# Mutating a minibinder against a DinB-like domain-containing protein from Bacillaceae

Target sequence: MAEAIFEQLRFTRAYTLRALSSISKEVVDVIPAGFNNNIRWNAGHVLGAYEQLLYTNTGETGQLSKDFIDFFKGGTKPSDWQEEPPAYEEIITLLEQQVEQVISTYEGRLDEVIPKEMKLGSFEIKTVRDMISFNIFHEGLHTGLINGLKRSLGK

Starting binder sequence: LKQFEGLTKEEIEILKTFLFAKGDMIVPVDEEDMDEEELELFREVKSLIKSGKFTMKDMEDVMFLIWDGKTNEELLEYLEQFR

Co-folded model of the target and the binder:
């Protein structure tokens, strides 16, 4: 059964992966003037946000360790990294796997109410559907930032 | 956390919306980690929230400005209308 939101999730992730596939490993760690992050951070942040916002709030176990997520969660930045971050190729592999994992976990559950309501401005996140919808927007926002970083670096 | 002390639940939700947007733009979200420029903006936002006249709808507009890439100076200028 095809749910429109799951089709949008696949579409969005396909775009993200395309944006990331043309980038050399030497470029993903550069922080251009006017930015506080890099392409690796944005890729990891997209990956981690589905676990932090969706899985955690529905009591599901994701595939990322806390240490992995802590490299990329909101409020972190590459200049503060004290250890080697997860490899770019590892982040890409996990991004490739995550969409079908999300769909498998939440198929038939889109109308489930999330125990702890969340608000972001006028947007109220009450159900699994609402949270997936927000994550799709949020991924698009960060893929736009990735493309901005690429343009700043002449890529 | 100390940055949420003295705020109502609604005020905390408004401040968290601000911090979520700033974190996405890779700005420290813990008060103790902010430099003077970020503290100036943070304190202004917190003050406006506590005044009771700055709503979640108003914060949505600020969130969009942050995601648009506005500088702290531009944000402070925008916030003057709420004084």

Every structure and effect on binding described here came from computation rather than experiment.

## Thr17Gln

Thr17Gln made for a worse predicted binder than the starting design, which remained the baseline (the best design so far). Thr17, in the binder's first helix, had rested against the target's Leu120. The mutant could not be placed reliably on the target, so it is only a guess that glutamine was too long for the spot.

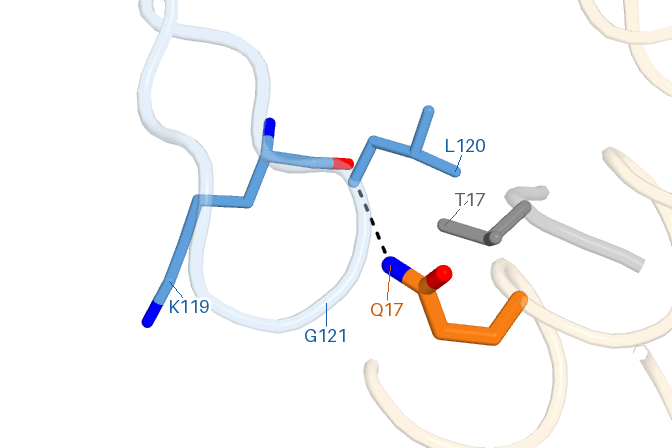
Thr17Gln near the target's Lys119, Leu120 and Gly121, with the old side chain gray, the new one orange and target residues blue. Throughout, dashed lines are the polar contacts of just the one model drawn; some don't hold up in repeat predictions, and the text doesn't count them.

## Glu60Asn

Glu60Asn was modelled to bind on par with the baseline and was not kept. From helix 3, both side chains touched the target's Gly121 and Ser122 and hydrogen-bonded to the serine's backbone and side chain. Polar bonding apparently mattered more here than negative charge.

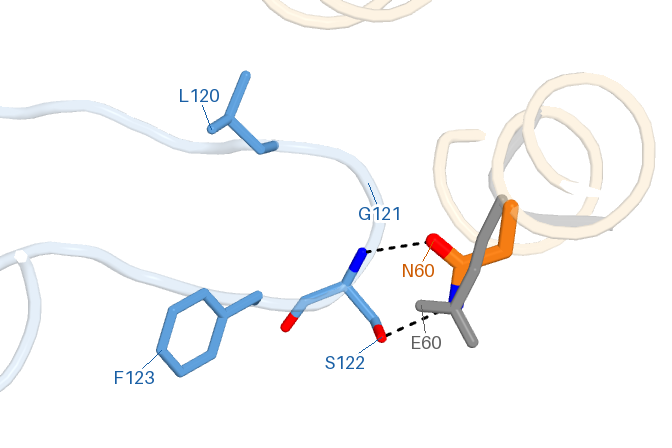
Glu60Asn beside target residues Leu120 to Phe123.

## Ile26Tyr

For Ile26Tyr, the calculation gave essentially unaltered binding, so the baseline stayed. Ile26, in the loop after helix 1, had lain against the target's Asn36, Asn37, Trp41 and Lys77. Tyrosine reached a different patch, including His45, Gln52, Ile69 and Phe72, while the binder's Met25 picked up target His138. The exchange seemed to break even.

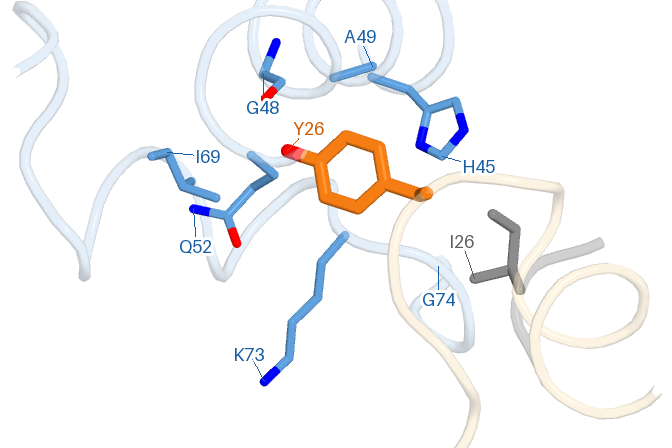
Ile26Tyr with the target's His45, Gln52, Ile69 and nearby residues, the old binder superposed on the new pose.

## Glu60Tyr

Against the target, Glu60Tyr gave a poorer predicted binder and was dropped. No dependable pose emerged. Since asparagine had been tolerated, the aromatic ring was a likelier problem than the lost charge, perhaps fitting badly against the target's Gly121–Ser122 loop.

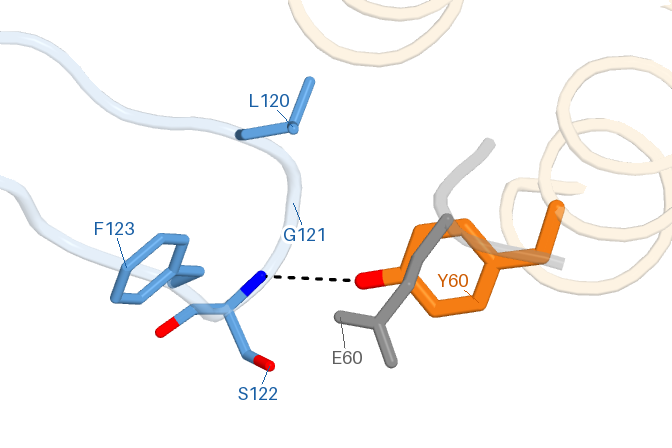
Glu60Tyr alongside the target's Leu120, Gly121, Ser122 and Phe123.

## Val27Leu

The Val27Leu mutant's expected binding matched the baseline's, and valine stayed. Either residue at this binder loop position only grazed the target's Gly75, so a larger hydrophobic side chain probably had little to bury.

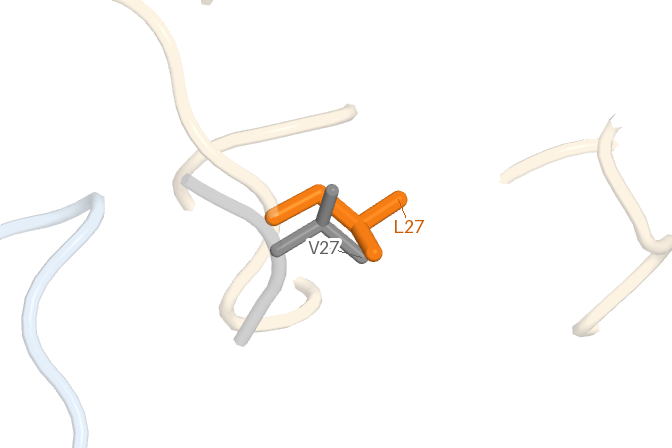
Val27Leu, with no target residue near enough to be drawn.

## Phe20Trp and Val27Ile

Binding was computed to weaken with Phe20Trp plus Val27Ile, and neither was kept. Phe20, in helix 1, had nestled among the target's Leu120, Phe134 and His138, whereas Val27 was peripheral. I would suspect crowding by tryptophan, but the pose was uncertain and neither mutation was tested alone.

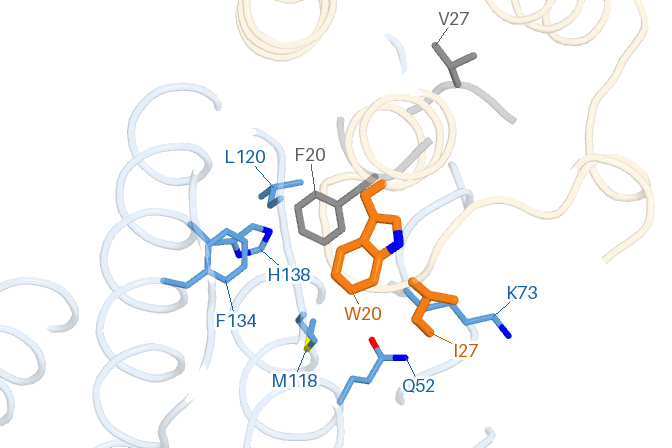
Phe20Trp and Val27Ile with the target's Gln52, Lys73, Met118, Leu120, Phe134 and His138.

## Met56His

Met56His made for a better predicted binder and became the baseline. Methionine in helix 3 had simply leaned on the target's Gly121. Histidine kept that contact and added a hydrogen bond to the glycine's backbone. An exposed loop backbone offers polar partners that an imidazole can use far better than methionine, which plausibly explained the gain.

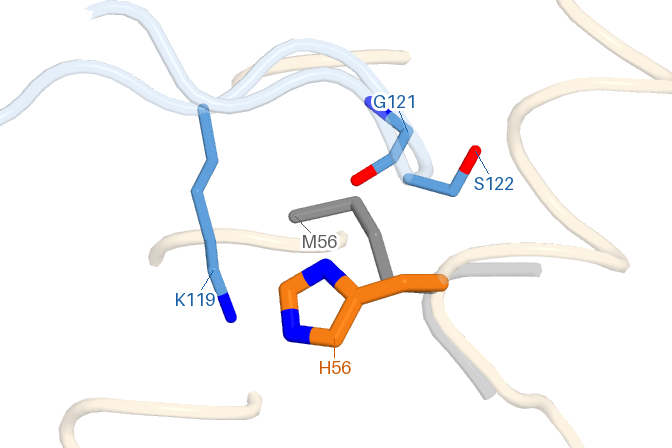
Met56His next to the target's Lys119, Gly121 and Ser122.

## Ile26Gly

With Ile26Gly, modelled binding was far stronger than the baseline's, and the mutation was carried forward. In the Met56His design, Ile26 had pressed on just the target's Asn36. Glycine only brushed Asn36, Asn37, Thr76 and Lys77, but the binder's neighboring Met25 gained a backbone hydrogen bond to Asn36. Glycine allows backbone angles that other residues disfavor, so it may have let the loop settle as neither isoleucine nor tyrosine could.

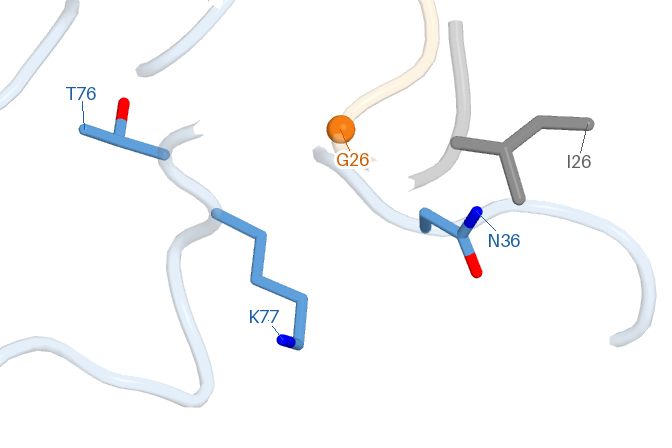
Ile26Gly near the target's Asn36, Thr76 and Lys77.

## Lys9Glu

The prediction for Lys9Glu was no real change in binding, and it was left out. Neither residue at this helix 1 position made lasting contact with the target, which probably explained why even a charge reversal went unnoticed.

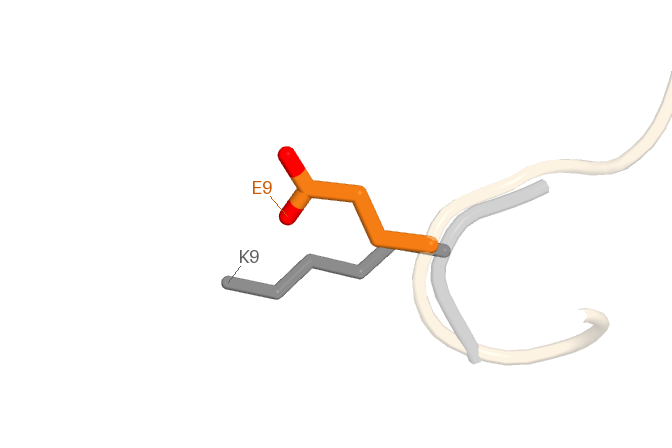
Lys9Glu, with no target residue within drawing range.

## Asp24Gln

Asp24Gln yielded a worse binder in the model and was discarded. Asp24, in helix 1, had hydrogen-bonded to the target's His45, His138 and His142. Glutamine kept those partners and also lay against His45, while the binder's Phe20 lost touch with His138. A short, charged carboxylate may have suited the clustered histidines better than a longer, neutral amide.

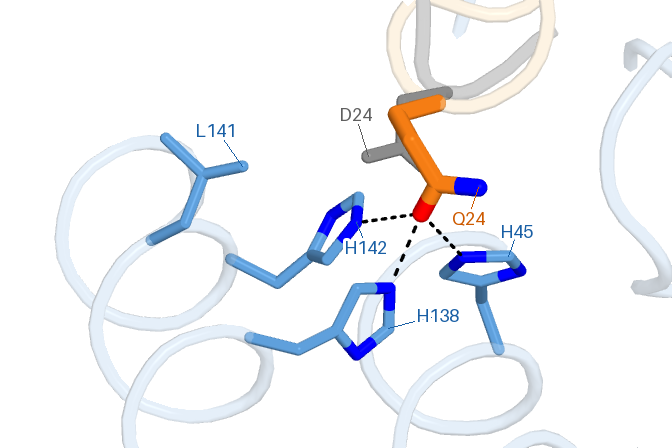
Asp24Gln among the target's His45, His138, Leu141 and His142.

## Gly23Arg and Gly26Lys

Together, Gly23Arg and Gly26Lys were predicted to bind far more weakly than the baseline, which stood. Arg23, in helix 1, preserved glycine's backbone hydrogen bond to the target's Gly75 and added contact with Gly74. Lys26 lay on target Asn37 and Trp41, but the binder's Met25 lost its bond to Asn36. Undoing the helpful Gly26 probably hurt, and positive charge near the target's Lys77 may have too, though the mutations' effects could not be separated.

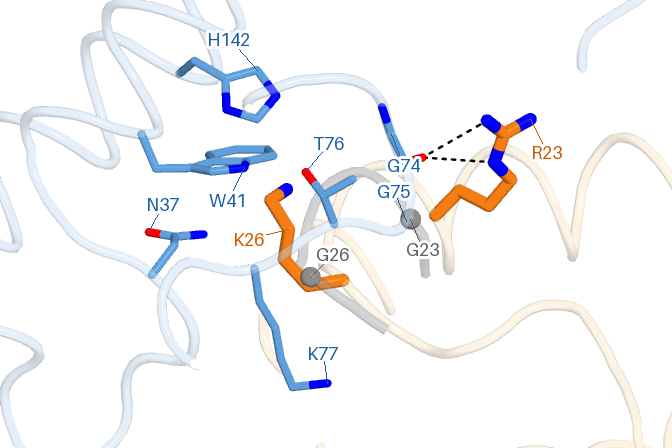
Gly26Lys and Gly23Arg with the target's Asn37, Trp41, Gly74 to Lys77 and His142.

## Val27Asn and Asp30Asn

Computed binding tightened with Val27Asn plus Asp30Asn, and both entered the baseline. Val27 had only skimmed the target's Asn36 and Gly75, whereas Asn27 hydrogen-bonded to Asn36. Elsewhere in the binder, Met25 moved its backbone bond from target Asn36 to Asn37, Val29 settled on Gly75, and Phe20 lost His138. Position 30, also in the loop, made no persistent contact either way. Asn27's amide looked the likelier contributor, but it was never tested alone.

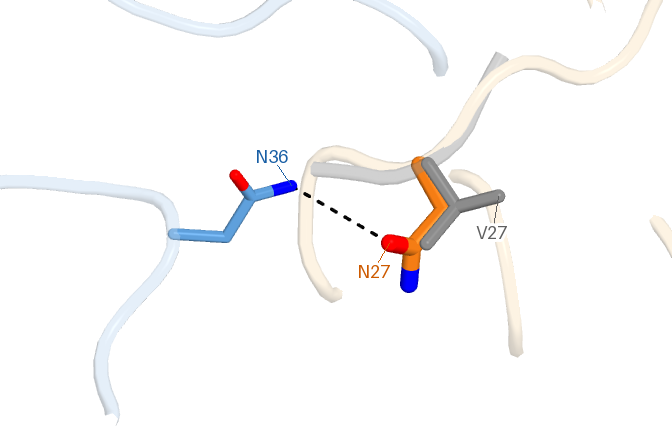
Val27Asn beside the target's Asn36.

## Trp67Asn

Trp67Asn produced a far worse predicted binder and was rejected. Tryptophan in helix 3 had covered the target's hydrophobic Phe137 and Leu141. Asparagine instead made a backbone hydrogen bond to His142, and the binder shifted. Its Gly23 lost the bond to target Gly75, and its Asp24 lost those to His45 and His138. The large indole apparently helped hold the whole interface in register.

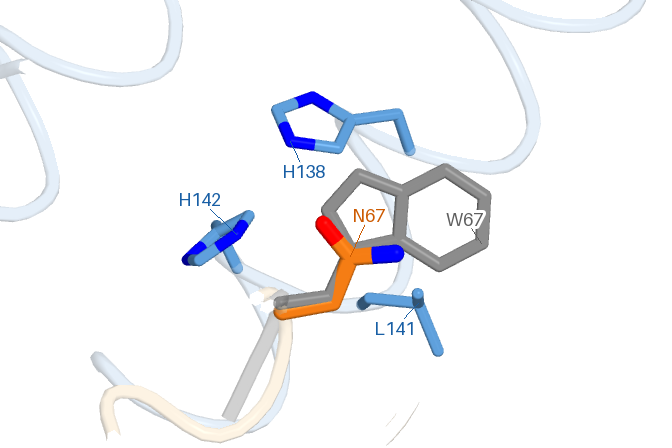
Trp67Asn with the target's His138, Leu141 and His142, the old binder superposed on the new pose.

## Glu60Phe

Expected binding for Glu60Phe fell far below the baseline's, so glutamate stayed. The ring touched the target's Gly121 and Phe123, and the binder's Trp67 gained contact with Phe134, but the hydrogen bonds to Ser122 vanished. Extra hydrophobic contact seemingly could not replace them, consistent with the asparagine and tyrosine results.

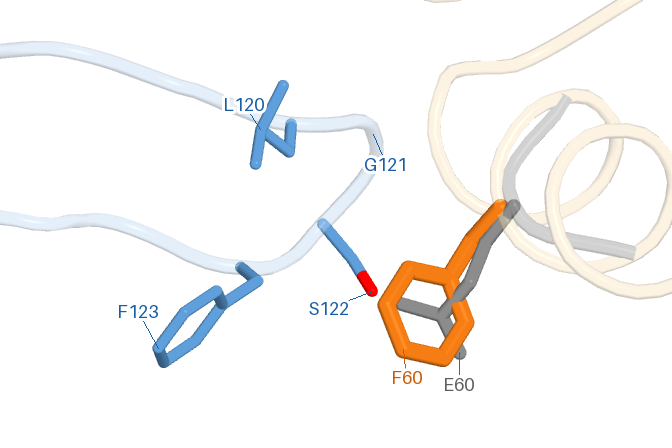
Glu60Phe by the target's Leu120 to Phe123 stretch.

## Val29Gln and Glu60His

The calculation gave weaker binding for Val29Gln with Glu60His, and both were dropped. In the binder's loop, Gln29 extended valine's contact with target Gly75 to Gly74. His60 bonded to the backbone of target Leu120 and Ser122 but no longer to the serine side chain. The binder's Glu13 gained a salt bridge to target Lys119, while His56 lost contact with that lysine. Another ring at position 60 may have been the trouble, though Gln29 could not be ruled out.

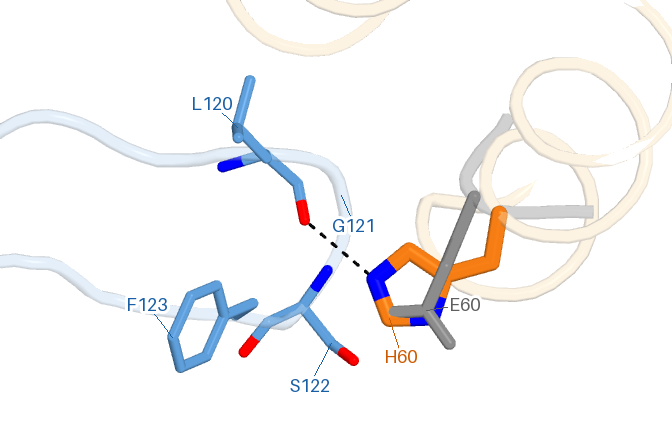
Glu60His with the target's Leu120, Gly121, Ser122 and Phe123.

## Lys57Met and Met63Arg

Lys57Met with Met63Arg made for a far worse predicted binder, leaving the baseline in place. Both sat in helix 3, where Lys57 had scarcely reached the target's Ser122 and Met63 had rested on Leu120. Forcing a charge against that leucine could have been costly, but with paired mutations and no trustworthy pose, this remained conjecture.

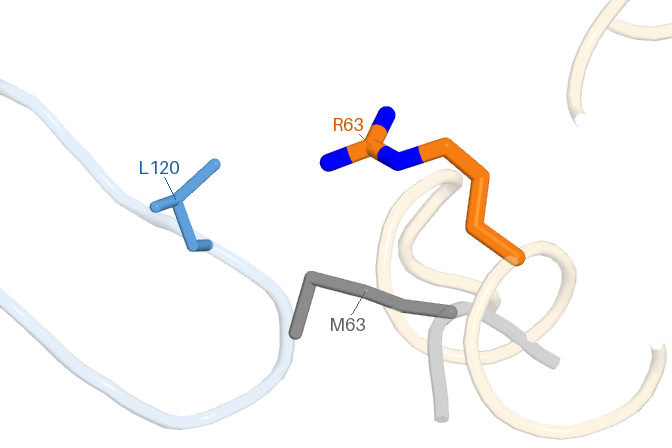
Met63Arg near the target's Leu120, the mutant superposed on the earlier design's pose.

## Asp24Gln with Asn27 and Asn30 in place

On the newer baseline, Asp24Gln was again modelled to bind more weakly and was not kept. It still hydrogen-bonded to the target's His45, His138 and His142, though it no longer nestled against His142 as aspartate had. The repeat suggested that reaching the same partners was not enough.

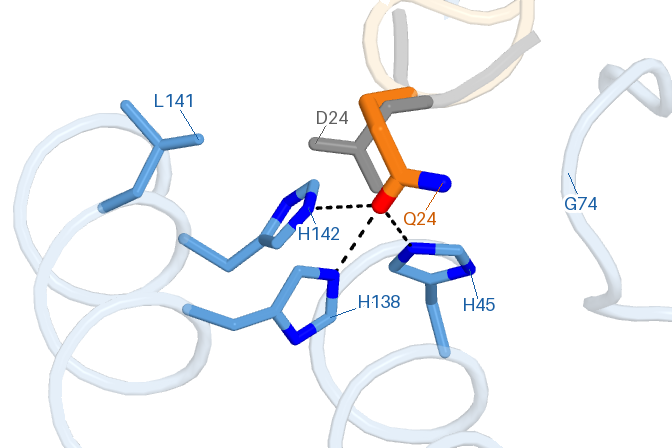
Asp24Gln with the target's His45, Gly74, His138, Leu141 and His142.

## Val29Phe and Trp67Tyr

For Val29Phe plus Trp67Tyr, computed binding weakened, and neither was adopted. Phe29 touched the target's Gly74 as well as Gly75. Tyr67 retained Phe137 and Leu141, but the binder's Met63 came off target Leu120. The smaller ring may have covered the hydrophobic patch less well, although the larger residue at position 29 could also have been responsible.

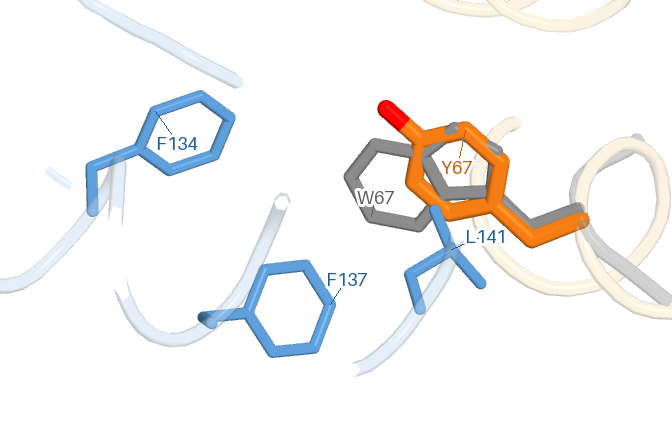
Trp67Tyr beside the target's Phe134, Phe137 and Leu141.

## Glu13Asp and Asp24Glu

Glu13Asp with Asp24Glu gave a poorer predicted binder, so the baseline held. Shortening residue 13 in helix 1 removed its faint contact with the target's Lys119. Glu24 still bonded to the histidines, but the binder's Met25 lost its backbone bond to target Asn37, and Met63 lost Leu120. Glutamate and glutamine both reach further than aspartate, so excess length at position 24 would fit all the results there, though Asp13 may have contributed.

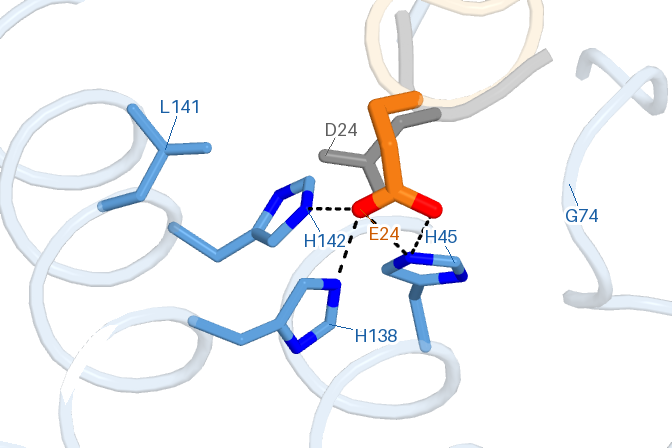
Asp24Glu with the target's His45, His138, His142, Gly74 and Leu141.

## What this target wants from a binder

The best design carried Ile26Gly, Val27Asn, Asp30Asn and Met56His. It was predicted to bind far better than the starting design, with a confidently modelled interface.

Final binder sequence: LKQFEGLTKEEIEILKTFLFAKGDMGNPVNEEDMDEEELELFREVKSLIKSGKFTHKDMEDVMFLIWDGKTNEELLEYLEQFR

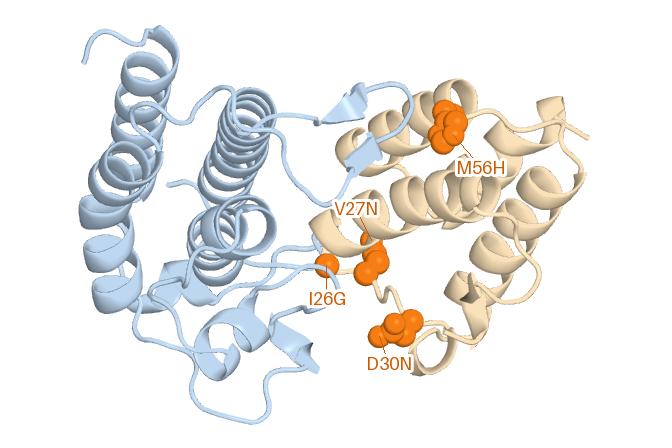
The final complex, with the target pale blue, the binder pale orange and side chains that differ from the start as orange spheres.

The predictions favored aspartate at binder position 24, facing the target's His45, His138 and His142, and hydrophobic residues around it. Binder Phe20 sat against target Leu53, Met118, Leu120 and Phe134, Met63 on Leu120, and Trp67 on Phe137 and Leu141.

Along the target's loops, they favored hydrogen bonding. Binder Thr17 and His56 met target Gly121, while position 60 worked with glutamate or asparagine bonding to Ser122. The binder's Gly23 backbone paired with target Gly75, Met25's backbone with Asn37, and Asn27 with Asn36. Glycine at position 26 gave the largest predicted gain, apparently by letting that stretch fit.

The clearest things to avoid were glutamine at 17 or 24, phenylalanine or tyrosine at 60, and a small polar residue at 67. Paired mutations also cautioned, less firmly, against tryptophan at 20, glutamate at 24, long basic side chains at 23, 26 or 63, and larger residues at 29.